# Nanobody mutations against a Rhodobacterales acetyltransferase

The target is an acetyltransferase (GNAT) family protein from Rhodobacterales.

Target sequence: MAVLTSMTEAIIRHLTVNDGENALRLYTELTFGPPANDLSAFARVINHPGTSVLGAFAQDTLVAMVTLHLLPNVTMDARPYALIENVVTTASHRRQGIGRRLLDAAAERAWAANCYKIMLLTGAKRGVEDFYCAAGFSSEDKTAMVLRRP

Starting nanobody, numbered sequentially rather than by an antibody scheme: QVQLQESGGGLVQAGGSLRLSCAASGRTDSTFATGWYRQAPGKEREFVATIFLGGRIDYADSVKGRFTISRDNAKNTVYLQMNSLKPEDTAVYYCAASTPYVNLREARNPAFMNYWGQGTQVTVSS

Backbone model:
């Protein structure tokens, strides 16, 4: 603690099931889905093979998180690939570089697993795409296709 | 919790070589970086080399070309091969790891590493 207390930057670590209540509160800032109030659902995510959630903590408070799924693959010399979901930073801590540090940490884990690529889908809103492009993602190679259950 | 144990230090003449080992145990799957730091008498602990979880490597300018960091994931062991040793390399060498994410700049600062080994003495005689 004393060594790190002089730092103002968020601490990034993987979440465990014990982080579930704090994670559920932060998930409510995502605008796309119902409020998550099911601790067992969070535990299923944390315990899913190849899946991890990284969280950013400011003064021991969870302020941002990202889900990383490592997925097996047959092509590309059987190198896995990764999917990023549920990128969220609480409103009070946006634009402080925290999201970028989370993406960098997720990428480090994906590369350690020998992934050949990391993918995500994001809304078409300007600014959101620029954020991911600044982190090294490209929107040029693929078209996103979504089928929703009727 | 991560535990780190160094080995391979000793006395060597200038121009010689040593290989240090850092064996890691415990929750090693949670680390983002492992590195070597050294402390000479009367000086502060300083960065030597880091290897990151994704394979990126960084060296202090004073050791580039002479020292090589590497990792054996099967053994959870990080090595520091030290060649062309100079009396100025005399120090206690520490292995350290960070379970929080650290970038290149942060890993150069010992304050960002949260697990430390006991240290191993390297003495280079002239």
């Amino acid at each position: 603690m004393a060594v790190l207390t002089s730092m103002t930057e968020a601490i990034i670590r993987h979440l465990t099931v014990n982080d579930g209540e704090n994670a559920l509160r932060l998930y409510t800032e995502l605008t796309f889905g119902p409020p998550a109030n099911d601790l067992s659902a969070f535990a299923r995510v944390i315990n899913h093979p190849g899946t991890s959630v990284l969280g950013a903590f400011a003064q021991d408070t969870l302020v941002a998180m990202v889900t990383l799924h490592l997925l097996p693959n047959v092509t590309m010399d059987a190198r896995p690939y990764a999917l990023i979901e549920n990128v969220v930073t609480t409103a009070s801590h946006r634009r402080q570089g925290i999201g970028r540090r989370l993406l960098d940490a997720a990428a480090e884990r994906a590369w350690a697993a020998n992934c050949y690529k990391i993918m995500l889908l994001t809304g078409a809103k300007r600014g959101v795409e620029d954020f991911y492009c600044a982190a090294g993602f490209s929107s040029e190679d693929k078209t996103a296709m979504v089928l929703r259950r009727p | 919790q991560v535990q780190l144990q160094e080995s391979g230090g000793g006395l060597v003449q200038a121009g010689g070589s040593l290989r240090l080992s850092c064996a890691a145990s415990g929750r090693t799957d949670s680390t983002f970086a492992t590195g070597w730091y050294r402390q000479a008498p009367g000086k502060e602990r300083e960065f030597v080399a880091t290897i990151f979880l994704g394979g990126r490597i960084d060296y202090a300018d004073s050791v580039k070309g002479r020292f090589t960091i590497s990792r054996d994931n099967a053994k959870n062991t990080v090595y520091l091969q030290m060649n062309s040793l100079k009396p100025e390399d005399t120090a206690v060498y520490y292995c350290a790891a960070s379970t929080p994410y650290v970038n290149l700049r942060e890993a150069r600062n010992p304050a960002f590493m949260n697990y430390w080994g006991q240290g191993t003495q390297v003495t280079v005689s002239s």

All structures and outcomes here are model predictions, so experiments might show something different.

## Step 1: p.Tyr101Lys and p.Ala111Ser

The binder's CDR3 receives p.Tyr101Lys and p.Ala111Ser together, and the variant scores far below the starting design.

Binder Tyr101 forms a backbone-to-backbone hydrogen bond with target Ile12 and a backbone hydrogen bond to target Arg101. It also packs against target Ile12, Asp104, Ala105 and Glu108, spanning a strand and a helix. Binder Ala111 only grazes target Val3 and Leu4. The variant cannot be placed reliably on the target. A flexible, charged lysine seems a poor substitute for an aromatic ring, but this pair cannot show which mutation is responsible.

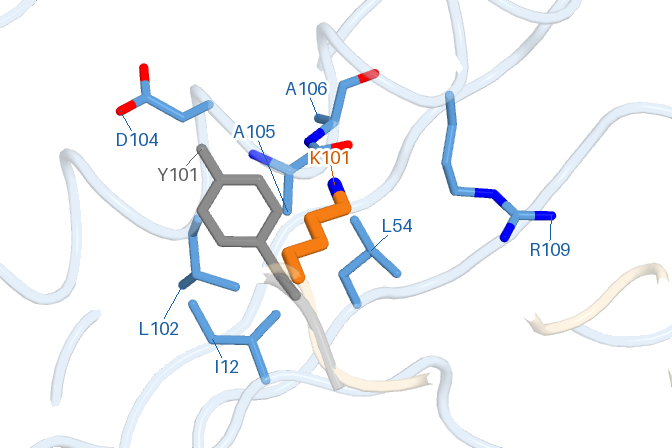
Close-up of p.Tyr101Lys laid onto the earlier pose, with the old side chain gray, the new one orange and target residues, including Ile12, Asp104 and Ala105, blue. Only one of the repeated predictions is pictured each time, with dashes for its possible hydrogen bonds; some don't hold up in repeat predictions, and the text doesn't count them.

## Step 2: p.Ala111Ser

On its own, p.Ala111Ser scores far below the starting design, which remains the current lead.

Serine adds only a hydroxyl, yet no dependable binding pose is predicted. A polar group may be unwelcome beside the hydrophobic target residues Val3 and Leu4, although alanine's faint contacts hardly explain so large an effect. Since this mutation is enough to cause a large drop, step 1 says little about lysine itself.

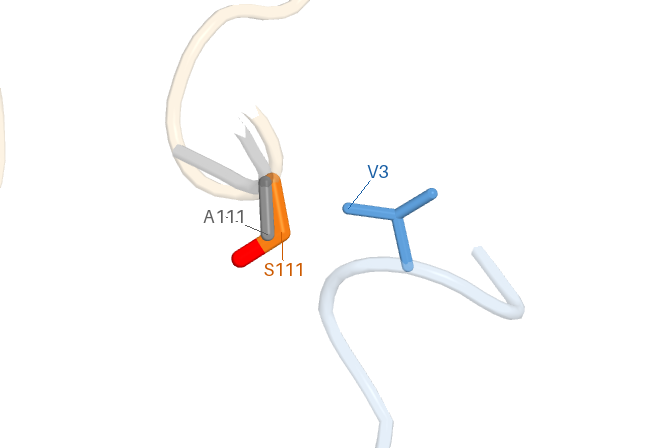
The p.Ala111Ser variant is laid onto the earlier pose beside target Val3.

## Step 3: p.Ala111Gly and p.Phe112Gly

Combining p.Ala111Gly and p.Phe112Gly in CDR3 gives a variant that scores far below the current lead.

Both original residues lightly touch target Leu4, and binder Ala111 also brushes target Val3. Without their side chains, the binder's placement becomes uncertain. Adjacent glycines give a backbone much more freedom, so the loop may lose its shape, but their separate effects are unresolved.

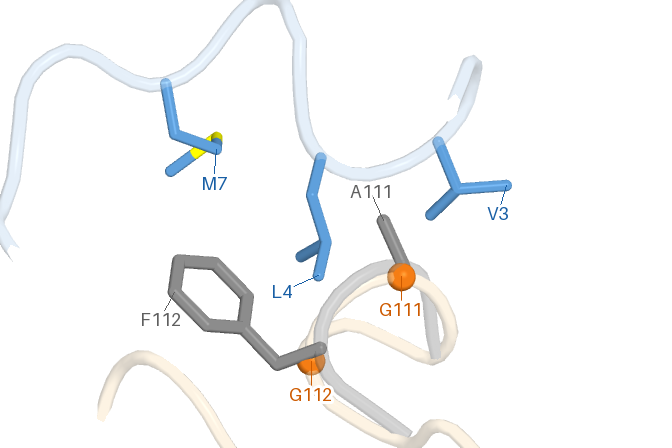
Mutations p.Ala111Gly and p.Phe112Gly are overlaid on the earlier pose with target Val3, Leu4 and Met7.

## Step 4: p.Phe112Leu

With p.Phe112Leu, the design scores far below the current lead.

Binder Phe112 makes only marginal contact with target Leu4, and the leucine variant has no reliable pose to compare. Leucine is also hydrophobic, so that property alone appears insufficient. The ring may help support CDR3, though the target contacts do not account for the result.

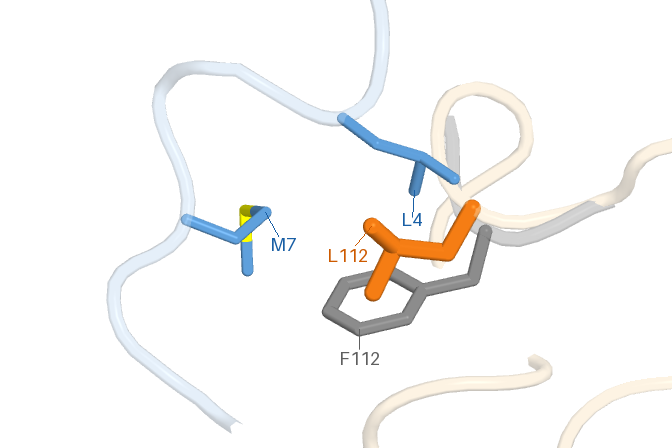
The p.Phe112Leu variant is overlaid on the earlier pose near target Leu4 and Met7.

## Step 5: p.Phe52Leu

In CDR2, p.Phe52Leu scores above the starting design and becomes the current lead.

Phenylalanine scarcely reaches target Glu108, whereas leucine packs against it. Elsewhere, binder Tyr101 gains packing with target Arg101, while binder Phe32 loses its packing with target Arg109. The smaller, branched side chain may let CDR2 settle more comfortably against the helix. The same exchange fares very differently at binder positions 52 and 112, so a substitution has to be judged in its surroundings.

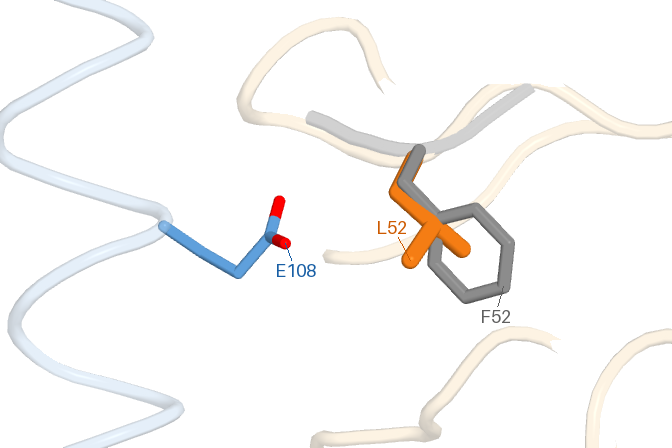
Close-up of p.Phe52Leu with target Glu108.

## Step 6: p.Phe112Tyr

The CDR3 mutation p.Phe112Tyr scores about level with the current lead and is not carried forward.

In this background, phenylalanine and tyrosine both just brush target Thr5. Tolerance of tyrosine, set beside the earlier drop with leucine, suggests that the aromatic ring matters and that an added hydroxyl makes little difference.

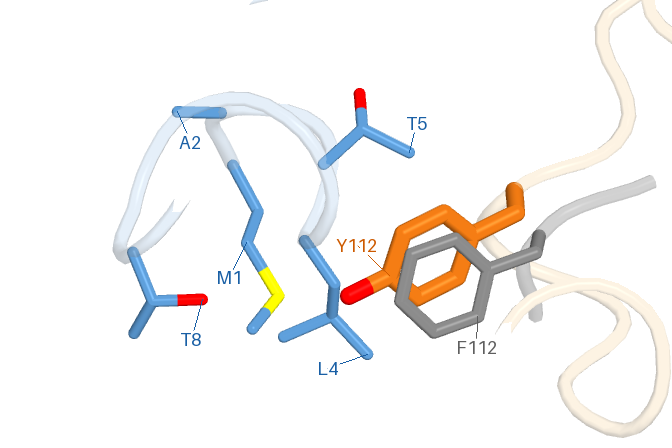
Close-up of p.Phe112Tyr with target residues including Leu4, Thr5 and Thr8.

## Step 7: p.Phe32Leu and p.Leu52Arg

A variant carrying p.Phe32Leu in CDR1 and p.Leu52Arg in CDR2 scores far below the current lead.

Binder Phe32 lies against target His14, Leu54, Ala105 and Glu108, and binder Leu52 also rests on that glutamate. After the two mutations, no trustworthy pose emerges. Leucine may be too small to cover the ring's broad patch across strands and helix, but this step cannot separate that from the effect of arginine.

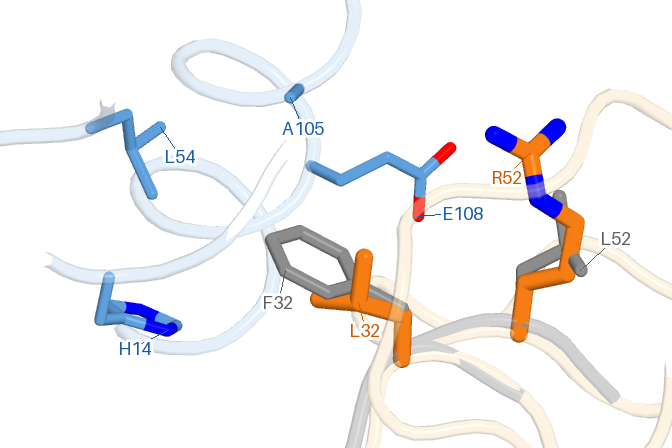
Mutations p.Phe32Leu and p.Leu52Arg are laid onto the earlier pose with target His14, Leu54, Ala105 and Glu108.

## Step 8: p.Pro100Tyr

Introducing p.Pro100Tyr into CDR3 yields a design that scores above the current lead and replaces it.

Proline packs only against target Ile11, while tyrosine also reaches target Leu4 and Arg13. Its large ring suits both aliphatic side chains and the long stem of an arginine, which plausibly explains the gain. Other contacts shift too: binder Thr31 gains a backbone hydrogen bond to target Arg109, and binder Phe112 packs against target Met7. Binder Phe32 and Leu52 both lose their packing with target Glu108.

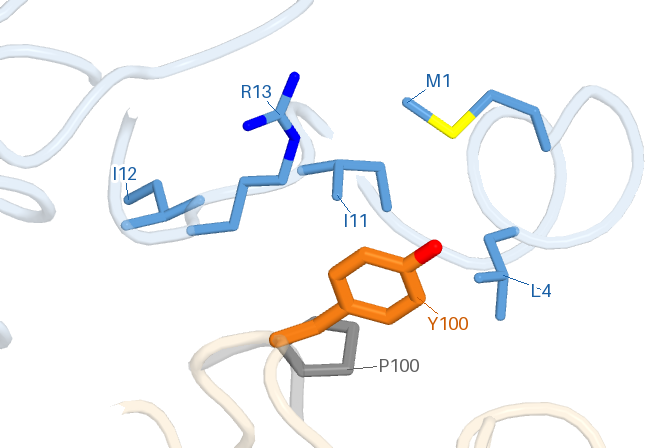
Close-up of p.Pro100Tyr with target residues including Leu4, Ile11 and Arg13.

## Step 9: p.Tyr100Pro and p.Ala111Gly

Together, p.Tyr100Pro and p.Ala111Gly score far below the current lead.

Proline again reaches only target Ile11, and glycine loses alanine's light contact with target Leu4 and Met7. The hydrogen bond from binder Thr31 to target Arg109 disappears, as does the packing of binder Tyr101 on target Glu108 and of binder Phe112 on target Leu4. Undoing step 8 probably explains part of the drop. Its size suggests that glycine adds a cost, though that mutation is not tested alone here.

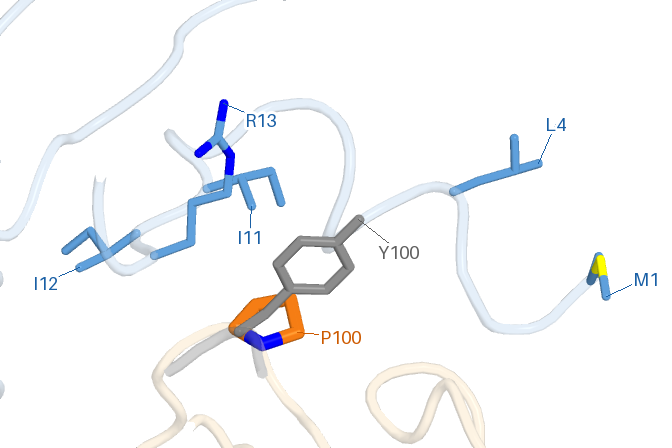
Close-up of p.Tyr100Pro with target residues including Leu4, Ile11 and Arg13.

## Step 10: p.Tyr101Asn and p.Glu106Asp

The CDR3 pair p.Tyr101Asn and p.Glu106Asp scores far below the current lead.

In the lead, binder Tyr101 packs against target Ile12, Arg101, Asp104, Ala105 and Glu108, while binder Glu106 forms a salt bridge with target Arg101. The variant's position on the target is uncertain. Asparagine removes the ring, and aspartate keeps the charge but shortens its reach, so either could contribute.

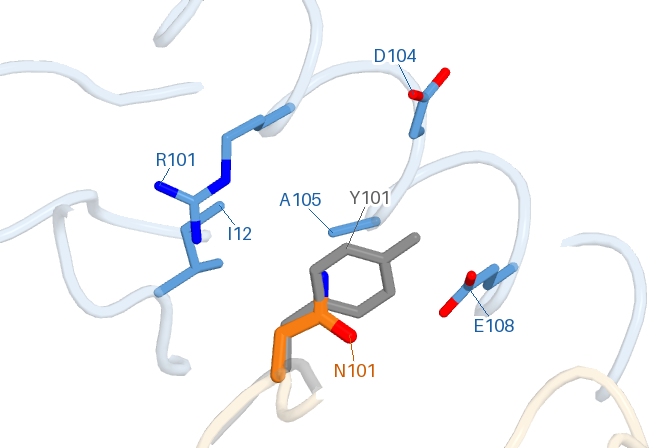
Close-up of p.Tyr101Asn with target Ile12, Arg101, Asp104, Ala105 and Glu108.

## Step 11: p.Leu52Asp

With p.Leu52Asp in CDR2, the variant scores below the current lead, so leucine stays.

Leucine by now only grazes target Glu108, and aspartate puts a negative charge near that carboxylate. Binder Gly54 loses its backbone hydrogen bond to the same glutamate, and binder Tyr101 loses both its hydrogen bond and its packing with target Arg101. Charge repulsion probably disturbs the fit along the helix.

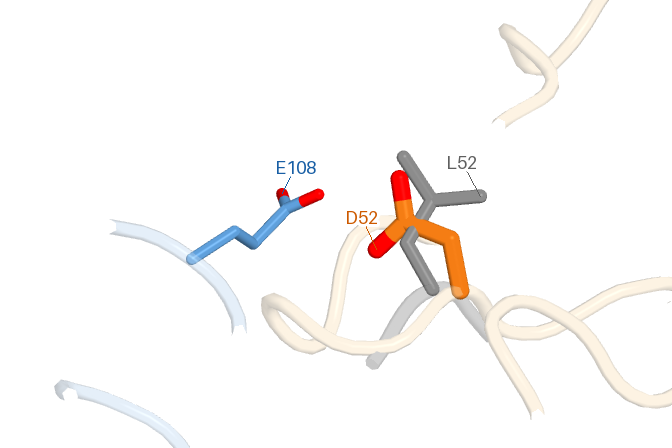
Mutation p.Leu52Asp is shown beside target Glu108.

## Step 12: p.Tyr101Asn

Made alone, p.Tyr101Asn scores far below the current lead.

Even with binder Glu106 intact, the complex cannot be modelled with confidence. Asparagine could in principle make the same main-chain hydrogen bonds as tyrosine, so lost ring packing between target Ile12 and the helix is the likelier cause. This mutation suffices for a drop like that in step 10, leaving the effect of p.Glu106Asp unknown.

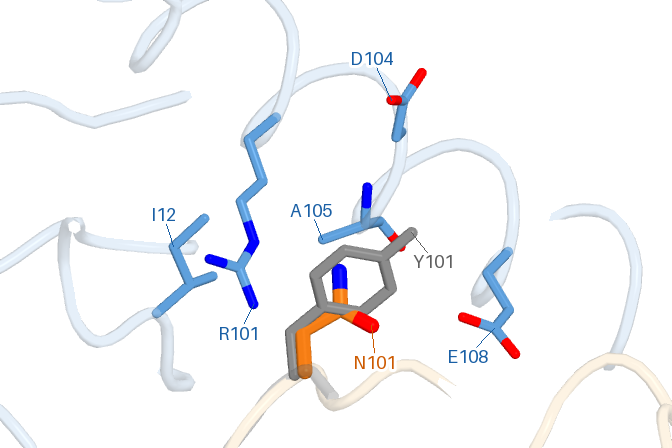
The p.Tyr101Asn variant is laid onto the earlier pose among target Ile12, Arg101, Asp104, Ala105 and Glu108.

## Step 13: p.Gly54Ala

The CDR2 mutation p.Gly54Ala scores above the current lead and is carried forward.

Alanine keeps the backbone hydrogen bond to target Glu108 and adds packing against target Glu108, Trp111 and Ala112. Its methyl group appears to fill a small space on the helix surface without displacing the binder's backbone.

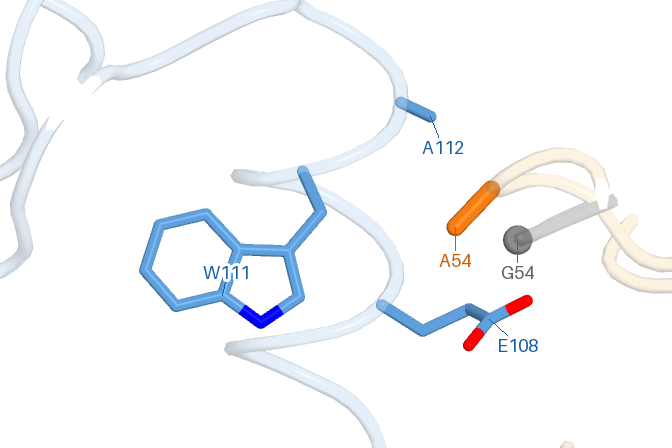
Close-up of p.Gly54Ala with target Glu108, Trp111 and Ala112.

## Step 14: p.Leu52Arg

As a single mutation, p.Leu52Arg scores roughly on a par with the current lead, which keeps its leucine.

Arginine turns a faint contact with target Glu108 into a salt bridge, and binder Phe112 gains packing with target Val3. However, binder Arg56 loses its own salt bridge to that glutamate, so one arginine seems merely to replace the other. This tolerance points to p.Phe32Leu as the likelier cause of the drop in step 7, although the background has since changed.

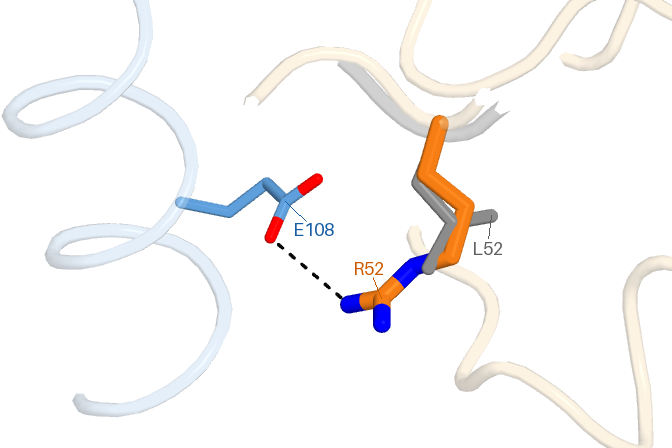
Mutation p.Leu52Arg is shown beside target Glu108.

## Step 15: p.Ser30Asn and p.Asn103Thr

Pairing p.Ser30Asn in CDR1 with p.Asn103Thr in CDR3 produces a design that scores above the current lead, and both mutations are kept.

Binder Asn30 packs against target His14, which serine hardly reaches. At binder position 103, asparagine and threonine alike only skim target Arg101. The longer side chain at position 30 offers the more visible explanation, but neither mutation is isolated, so the gain belongs to the pair.

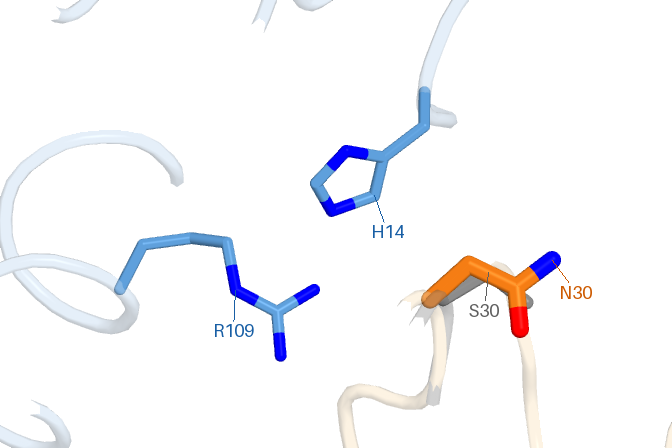
Close-up of p.Ser30Asn with target His14 and Arg109.

## Step 16: p.Thr31Gln

In CDR1, p.Thr31Gln scores about the same as the current lead and is not retained.

Threonine at this stage makes only slight contact with target Arg109, whereas the glutamine variant forms a backbone hydrogen bond to it. Such a bond also appears with threonine in step 8, so it may reflect small loop movements more than side-chain identity.

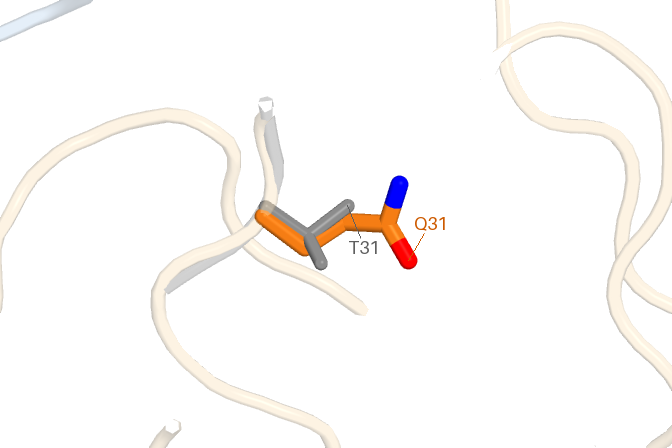
Close-up of p.Thr31Gln, with no target residue near enough to be drawn.

## The best design

The design from step 15 is the best overall and scores far above the start. It carries p.Ser30Asn, p.Phe52Leu, p.Gly54Ala, p.Pro100Tyr and p.Asn103Thr, and its interface is predicted with confidence.

Final sequence: QVQLQESGGGLVQAGGSLRLSCAASGRTDNTFATGWYRQAPGKEREFVATILLAGRIDYADSVKGRFTISRDNAKNTVYLQMNSLKPEDTAVYYCAASTYYVTLREARNPAFMNYWGQGTQVTVSS

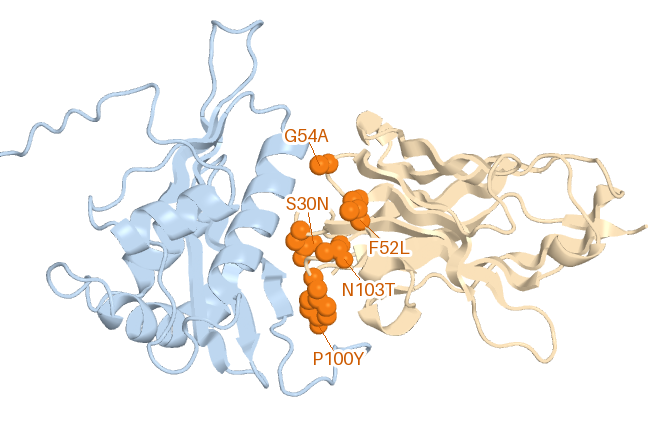
The whole final complex is shown with the target pale blue, the binder pale orange and side chains that differ from the start as orange spheres.

## What this target wants from a binder

The predictions favor aromatic side chains across the target's strands and adjoining helix. Binder Tyr101 is central, pairing with the backbone of target Ile12 and packing along the helix from Arg101 to Glu108. Binder Tyr100 covers target Ile11 and Arg13, while binder Phe32 covers target His14, Ala105 and Arg109. Around them, binder Glu106 forms a salt bridge with target Arg101, despite lying near target Glu9, and binder Asp29 makes a backbone hydrogen bond to target Arg109. Binder Asn30, favored together with Thr103, rests on target His14.

In CDR2, the models favor compact nonpolar packing, with binder Leu53 and Ala54 against the helix and both making backbone hydrogen bonds to target Glu108. Binder position 52 does better with leucine than with phenylalanine or aspartate, and it tolerates arginine.

The predictions argue against a negative charge at binder position 52, the loss of a ring at 100 or 101, and probably the loss of the ring at 32. They also favor keeping alanine at binder position 111 and an aromatic residue at 112, where even modest mutations can be costly despite light contact with the target.